# Tuning a nanobody against a bacterial glutaredoxin

The starting design is a nanobody that lies against glutaredoxin from a Spirochaetales bacterium, using all three CDR loops and part of its framework. All structures and binding effects described here are computed, and none has been measured.

Target sequence: MFEQVEFTAVPGTKTEHDIAILALSTCGFCKRGMEFLQAQHFAYRFIYLDLIPPELKQKVKEEFKAKFQSSLSYPALVLDRQKMTIGFIKRQWEELLGISTEEIPEVLPSDGTEVD

Starting nanobody: EVQLVESGGGQVETGGSLRLSCQASGSVSSIHNTAWFRQRPGKEREFVATIQVANDFITYGSSVKGRFTISRDNAKSTVYLQMNSLKPEDTAVYYCYALGDGRHSWGQGTQVTVSS

The predicted pose of the binder on its target:
């Protein structure tokens, strides 16, 4: 899945899962999601789809929709090529990843817009 | 763009029930994720529940799990929060949230007051 594009690997001590982040380089919640993964010591891989050729971005979007029956939006977390979430809600990511970080509060979007 | 309007708030005694509704309008077909948050007096806005549209992946905050139920009705573009076994600690303004087309949308909030 997504084999036509090159991800950037980020090391971590928790390596049991394939964690792929589909992101945009200008996306604040993409950064916050990856900071959460790093703070929890997950190894993960990411790609900024706005920095690759548009035809490759389109192929990733088509693959995502074919697999998950959902249009792609950012950040998208794909777990073990099987499960996914769209957007960064810390508790939702914790549930997906099987962890709890109750001492870390939710980071909430401000009223207004964050554009893909 | 998506607009959200909450309803169903009010005053209820401890142990009672309320059902909140969040009506979405505008570009509702773009919605990927929906949630309820709340802000208790003197506290930061906190996560209550989320339901992801594509796969109905549901997550609850630890303080409400087992008492609250999130659900949605696609035909009405509406998300519900059924609140049972209410406690004074559940007194808050409840906010609906949606992520669609890379935009974060919030409702105006509905007050829930649980009296002893």

Numbering runs sequentially along each chain and follows no antibody scheme. CDR1 and CDR2 meet the target's Met84–Ile86 strand and the helix bearing Gln92, while CDR1 also reaches the loop around Ser71. CDR3 and framework side chains hold the target's acidic C-terminal tail.

Each mutant changes the nanobody and is compared with the working design, the best so far.

## 1. Asn33→Ser + Phe57→Leu

In CDR1, Asn33 hydrogen-bonds to target Gln92 and the Ile86 backbone. In CDR2, Phe57 rests on target Thr85, Gln92, Glu95 and Leu96. What happens when both shrink?

Prediction: A large loss, with no reliable placement on the target. Smaller side chains may leave this surface poorly filled, but the two effects cannot be separated.

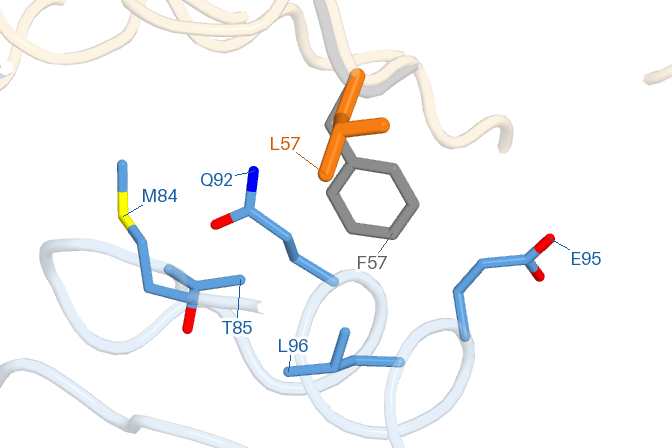
Phe57→Leu overlaid on the earlier design's pose near target Thr85, Gln92 and Leu96, with the old side chain gray, the new one orange and target residues blue. In every panel, a dashed line is a polar contact in that particular model; some don't hold up in repeat predictions, and the text doesn't count them.

## 2. Phe57→Tyr

Phe57 spans target Thr85 and the Gln92 helix. How does adding a hydroxyl to its ring affect binding?

Prediction: The loss is large, and the binding mode becomes uncertain. The site may lack room or a polar partner for the hydroxyl.

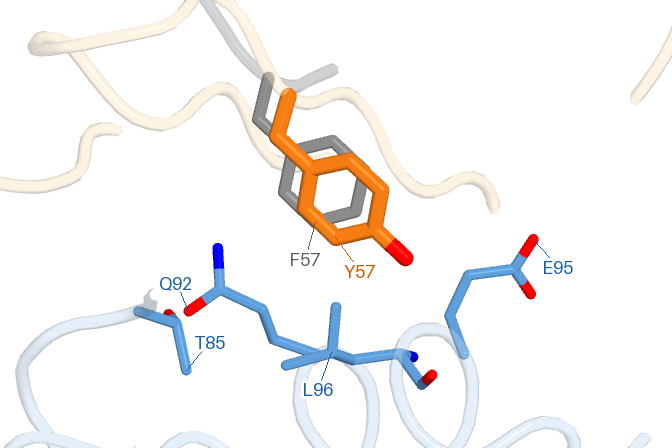
Phe57→Tyr with target Thr85, Gln92, Glu95 and Leu96.

## 3. Tyr97→Phe + His104→Trp

In CDR3, Tyr97 touches target Ile89 and Pro109, while His104 touches target Phe29 and Pro109 and hydrogen-bonds to Glu114. What do different aromatic rings do here?

Prediction: They bring a large loss. Phe97 makes no lasting contact. Trp104 keeps target Phe29 and forms a backbone bond with Gly112, but gives up Pro109 and Glu114. Binder Trp106 also stops packing against Pro109, suggesting a looser hold on the tail.

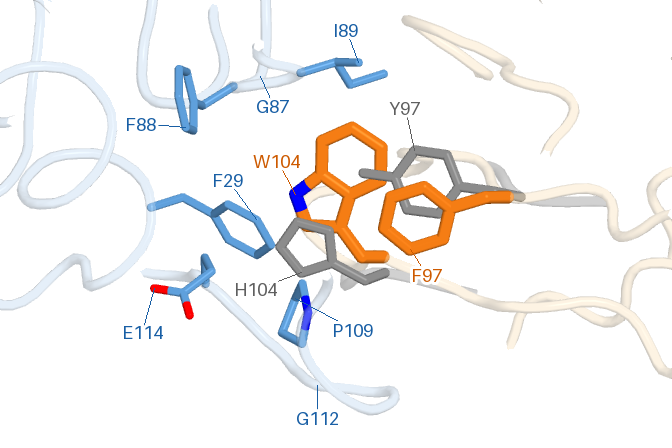
Tyr97→Phe + His104→Trp with target Phe29, Ile89, Pro109, Gly112 and Glu114.

## 4. Gly102→Lys

Gly102 in CDR3 only grazes target Ser73, Glu114, Val115 and Asp116. How does a positive charge fare beside this acidic stretch?

Prediction: A loss. Lys102 merely brushes target Thr113 and Val115, forming no salt bridge. Binder Gln52 and Arg103 lose some packing, and binder Ser62 loses its bond to target Glu102. The long side chain may disturb the fit without finding a partner.

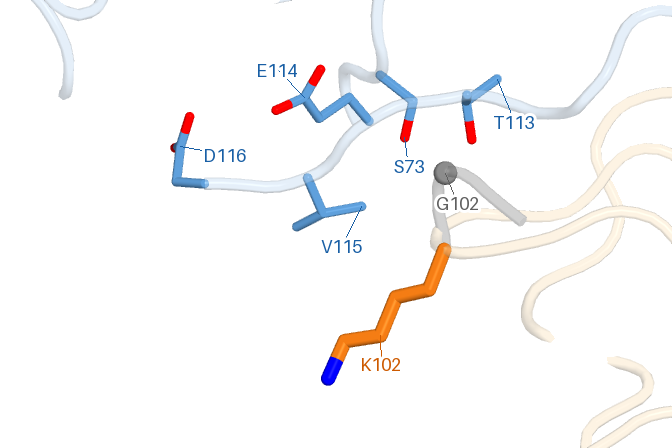
Gly102→Lys with target Ser73 and Thr113 through Asp116.

## 5. Gln52→Leu + Thr59→Ser

In CDR2, Gln52 lies against target Met84 and Thr85 and hydrogen-bonds to the backbone of Met84 and Ile86. Thr59 touches target Arg91, Gln92 and Glu95. What follows from replacing both?

Prediction: This mutant shows a large loss and no dependable pose. Leucine's side chain cannot hydrogen-bond to the strand, and serine offers the helix less surface. Either could be responsible.

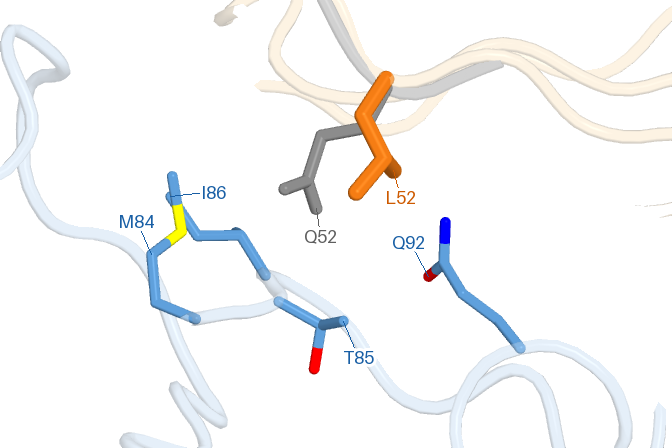
Gln52→Leu overlaid on the earlier design's pose, with target Met84, Thr85, Ile86 and Gln92.

## 6. His32→Asn + Tyr97→Ile

His32 in CDR1 hydrogen-bonds to target Ser71 and touches Ser73 and Ile86. Tyr97 meets target Ile89 and Pro109. What if both rings go?

Prediction: A large loss results, and the nanobody shifts. Asn32 bonds to target Ser70 and still touches Ile86, while Ile97 has no stable contact. Other contacts rearrange too, so one or both rings may help set the orientation.

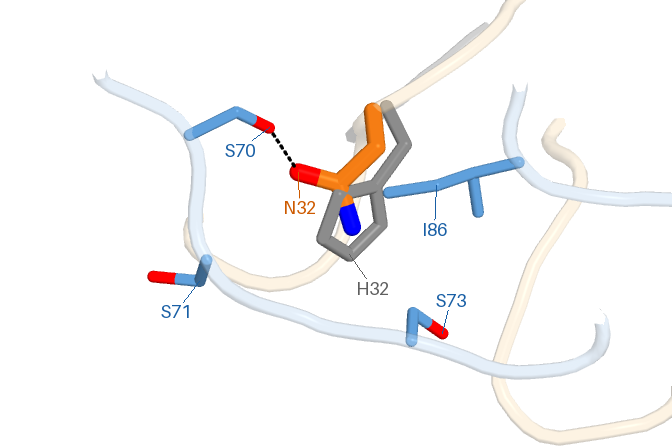
His32→Asn with target Ser70, Ser71, Ser73 and Ile86.

## 7. Gln52→Glu

Gln52 bonds to the target backbone at Met84 and Ile86. How does an acid of nearly the same shape compare?

Prediction: It causes a large loss, leaving the pose unresolved. Charged glutamate cannot donate hydrogen bonds as an amide does, which probably makes it a poor partner for the strand's carbonyls.

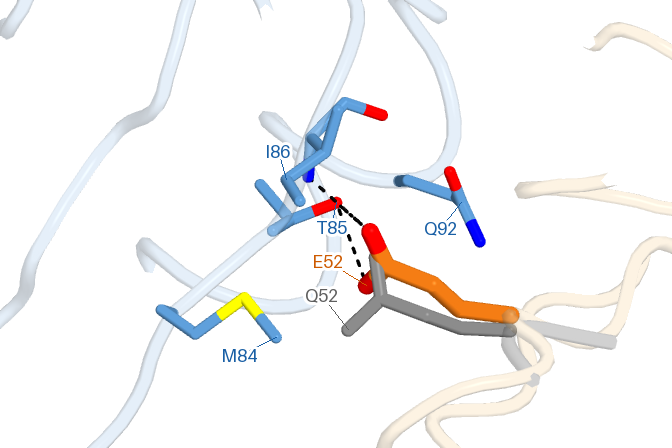
Gln52→Glu with target Met84, Thr85, Ile86 and Gln92.

## 8. Ala54→Leu + Gly102→Asp

Ala54 in CDR2 skims target Phe68, Gln69, Ser70 and Met84, and Gly102 skims target Ser73 and the tail's end. What comes of enlarging both?

Prediction: The pair gives a large loss, and no trustworthy pose emerges. Leucine might crowd the interface, or aspartate might repel the acidic tail.

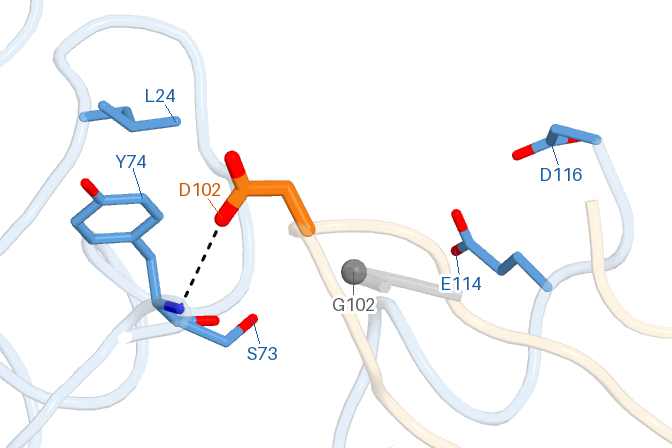
Gly102→Asp with target Ser73, Tyr74, Glu114 and Asp116.

## 9. Val28→Thr + Gly102→Asn

Val28 in CDR1 has no persistent target contact, and Gly102 sits loosely by target Ser73 and Glu114–Asp116. What do neutral polar replacements do?

Prediction: A gain, making this the working design. Asn102 hydrogen-bonds to target Ser73 and pairs backbone to backbone with Val115, and binder Phe37 picks up target Glu106. Thr28 stays out of steady contact, so Asn102 is the likelier contributor, though this mutant cannot establish that.

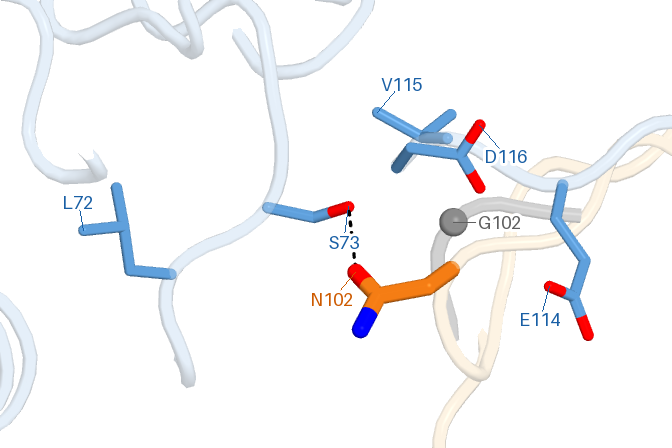
Gly102→Asn with target Ser73, Glu114, Val115 and Asp116.

## 10. Ala54→Leu + Leu99→Ile

Ala54 lightly touches target Phe68–Ser70 and Met84, while Leu99 in CDR3 leans on target Ile86. What happens with more bulk at one and shifted branching at the other?

Prediction: The result is a large loss with no well-defined pose. Both mutants containing Leu54 fare badly, which suggests limited room there, but neither tests it alone.

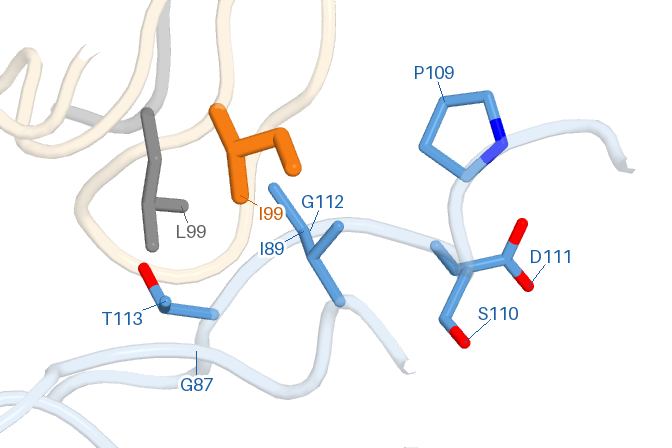
Leu99→Ile with target Gly87, Ile89 and Pro109 through Thr113.

## 11. Leu99→His + Asp101→Gly

Leu99 contacts target Ile86, and nearby Asp101 in CDR3 has no regular partner on the target. What is the effect of adding a polar ring and removing an acid?

Prediction: Together they yield a gain, and both are carried forward. His99 keeps target Ile86, adds Val115 and hydrogen-bonds to Ser73, as does the Gly101 backbone. Binder His32 trades packing for a hydrogen bond at target Ser71. The new bonds and reduced negative charge may both help.

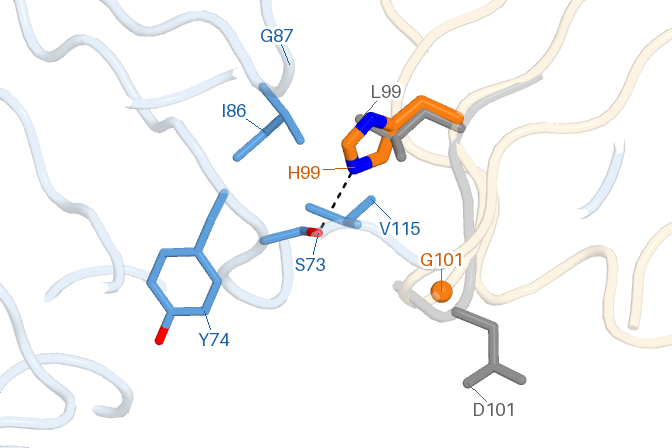
Leu99→His + Asp101→Gly with target Ser73, Tyr74, Ile86 and Val115.

## 12. Asn33→Leu

Asn33 hydrogen-bonds to target Gln92 and the Ile86 backbone. How does a nonpolar side chain of similar size fare?

Prediction: A gain, and Leu33 joins the working design. It settles against target Ile89, while target Gln92 now bonds to binder Gln52, Thr59 and the Phe57 backbone. Binder Gln52 lets go of target Met84, and binder Tyr97 of target Ile89. Hydrophobic contact and the reorganized bonds apparently outweigh what is given up.

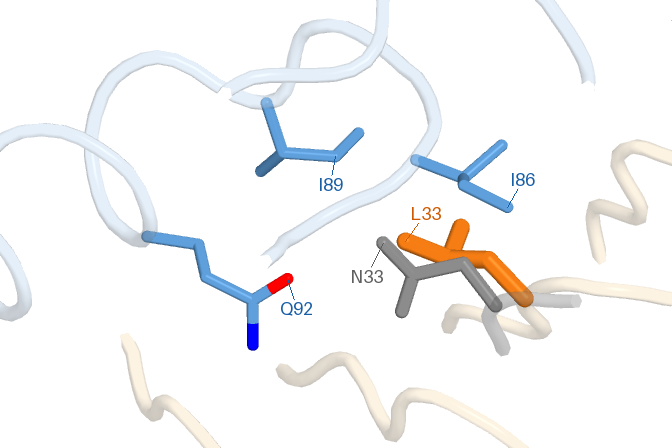
Asn33→Leu with target Ile86, Ile89 and Gln92.

## 13. Asn102→Gly

In the working design, Asn102 now lies against target Glu114 and Asp116. What does restoring glycine do?

Prediction: Reverting produces a loss. Gly102 makes only glancing contact with target Ser73, Thr113 and Glu114. This single change supports a contribution from asparagine itself, perhaps through tail contact or a steadier loop.

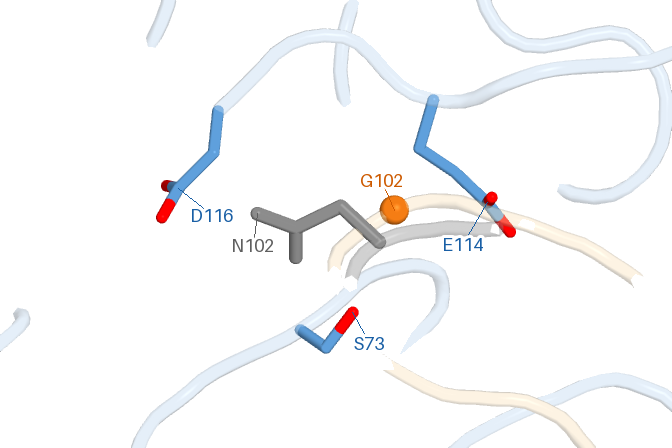
Asn102→Gly with target Ser73, Glu114 and Asp116.

## 14. Gln52→Leu + Asn102→Asp

Gln52 now touches target Thr85 and bonds to Gln92 and the Ile86 backbone. Asn102 meets target Glu114 and Asp116. What if both amides are replaced?

Prediction: A large loss follows. Leu52 touches target Met84 and Thr85 without hydrogen bonds, and binder Phe57 and Thr59 lose their bonds to target Gln92. Asp102 bonds to target Ser73 and touches Val115. The broken CDR2 network is a plausible cause, though repulsion from the tail may contribute.

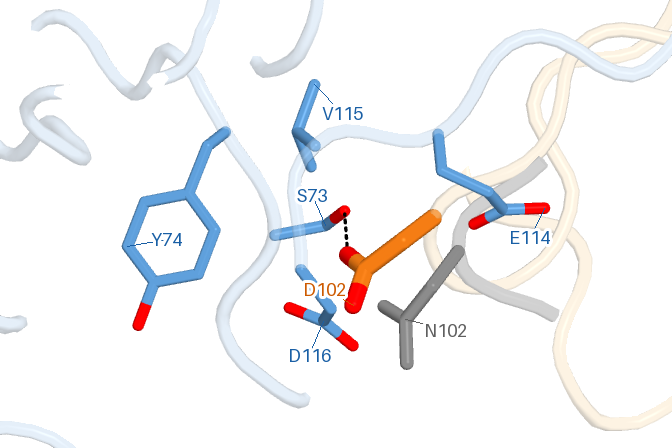
Asn102→Asp with target Ser73, Glu114, Val115 and Asp116.

## 15. Phe57→Ile + His99→Ser

Phe57 covers target Thr85, Gln92, Glu95 and Leu96, and His99 bonds to target Ser73. How do smaller, nonaromatic residues compare?

Prediction: The loss is large, and the nanobody adopts a different pose. Ile57 meets target Lys31, while Ser99 touches target Ala9 and bonds to its backbone. These contacts probably reflect a weakened hold on the original site, from either change or both.

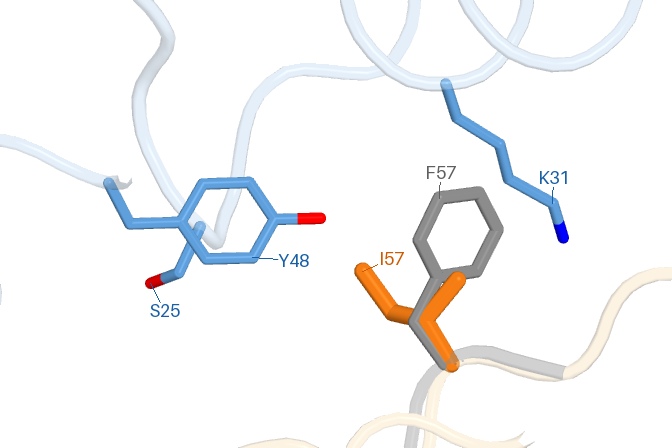
Phe57→Ile with the earlier binder overlaid on this mutant's pose, near target Ser25, Lys31 and Tyr48.

## 16. His32→Leu

His32 now rests against target Ser71, Ser73 and Ile86. What happens when leucine takes its place?

Prediction: Essentially no change, so the working design keeps histidine. Leu32 touches the same residues. Binder Gln52 and His99 add contacts, while binder His104 loses a backbone bond to target Gly112. Filling this space may matter more than polarity.

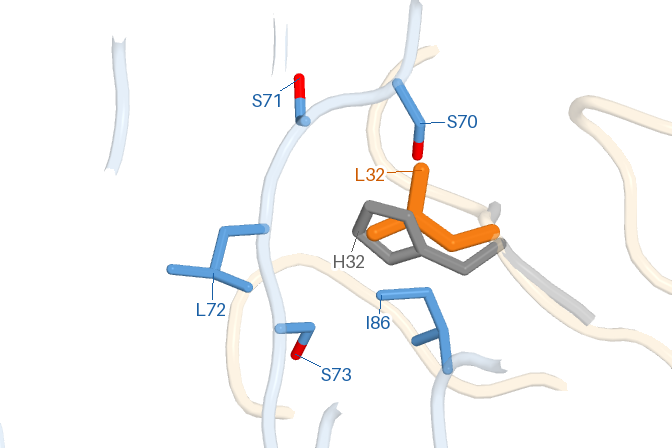
His32→Leu with target Ser71, Ser73 and Ile86.

## The resulting design

The best design is mutant 12, which carries Val28→Thr + Asn33→Leu + Leu99→His + Asp101→Gly + Gly102→Asn. It shows a large predicted gain over the start, and its interface is modelled with confidence.

Final nanobody: EVQLVESGGGQVETGGSLRLSCQASGSTSSIHLTAWFRQRPGKEREFVATIQVANDFITYGSSVKGRFTISRDNAKSTVYLQMNSLKPEDTAVYYCYAHGGNRHSWGQGTQVTVSS

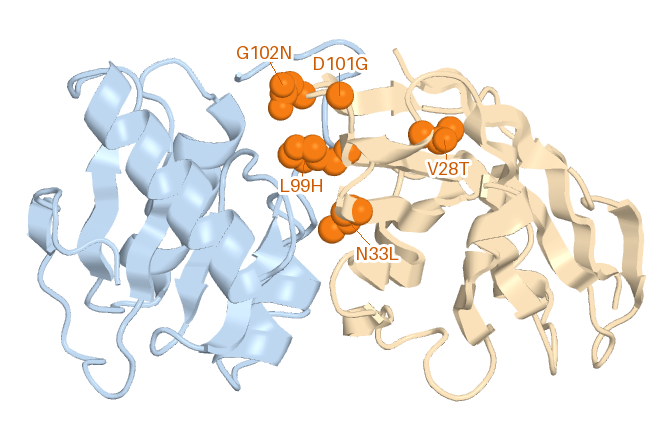
The whole final complex, with the target pale blue, the binder pale orange and side chains that differ from the start as orange spheres.

## What this target wants

At the target's strand and helix, the predictions favor a binder with hydrophobic Leu33 against target Ile89, a neutral amide at Gln52 for the strand backbone, and an unsubstituted ring at Phe57. Binder Thr59 joins the hydrogen bonding around target Gln92. Position 32 accepts histidine or leucine.

Near target Ser73 and the tail, they favor neutral, polar Asn102 and the His99 and Gly101 pair. Binder Tyr97, His104 and Trp106 surround target Pro109, while framework Phe37, Arg45 and Phe47 extend the interface, though none of these is tested alone.

The predictions argue against Glu52, Tyr57, and lysine or glycine at binder position 102. Leu52, Leu54, Asp102 and replacements for Tyr97 also look unfavorable, but that evidence comes only from paired changes.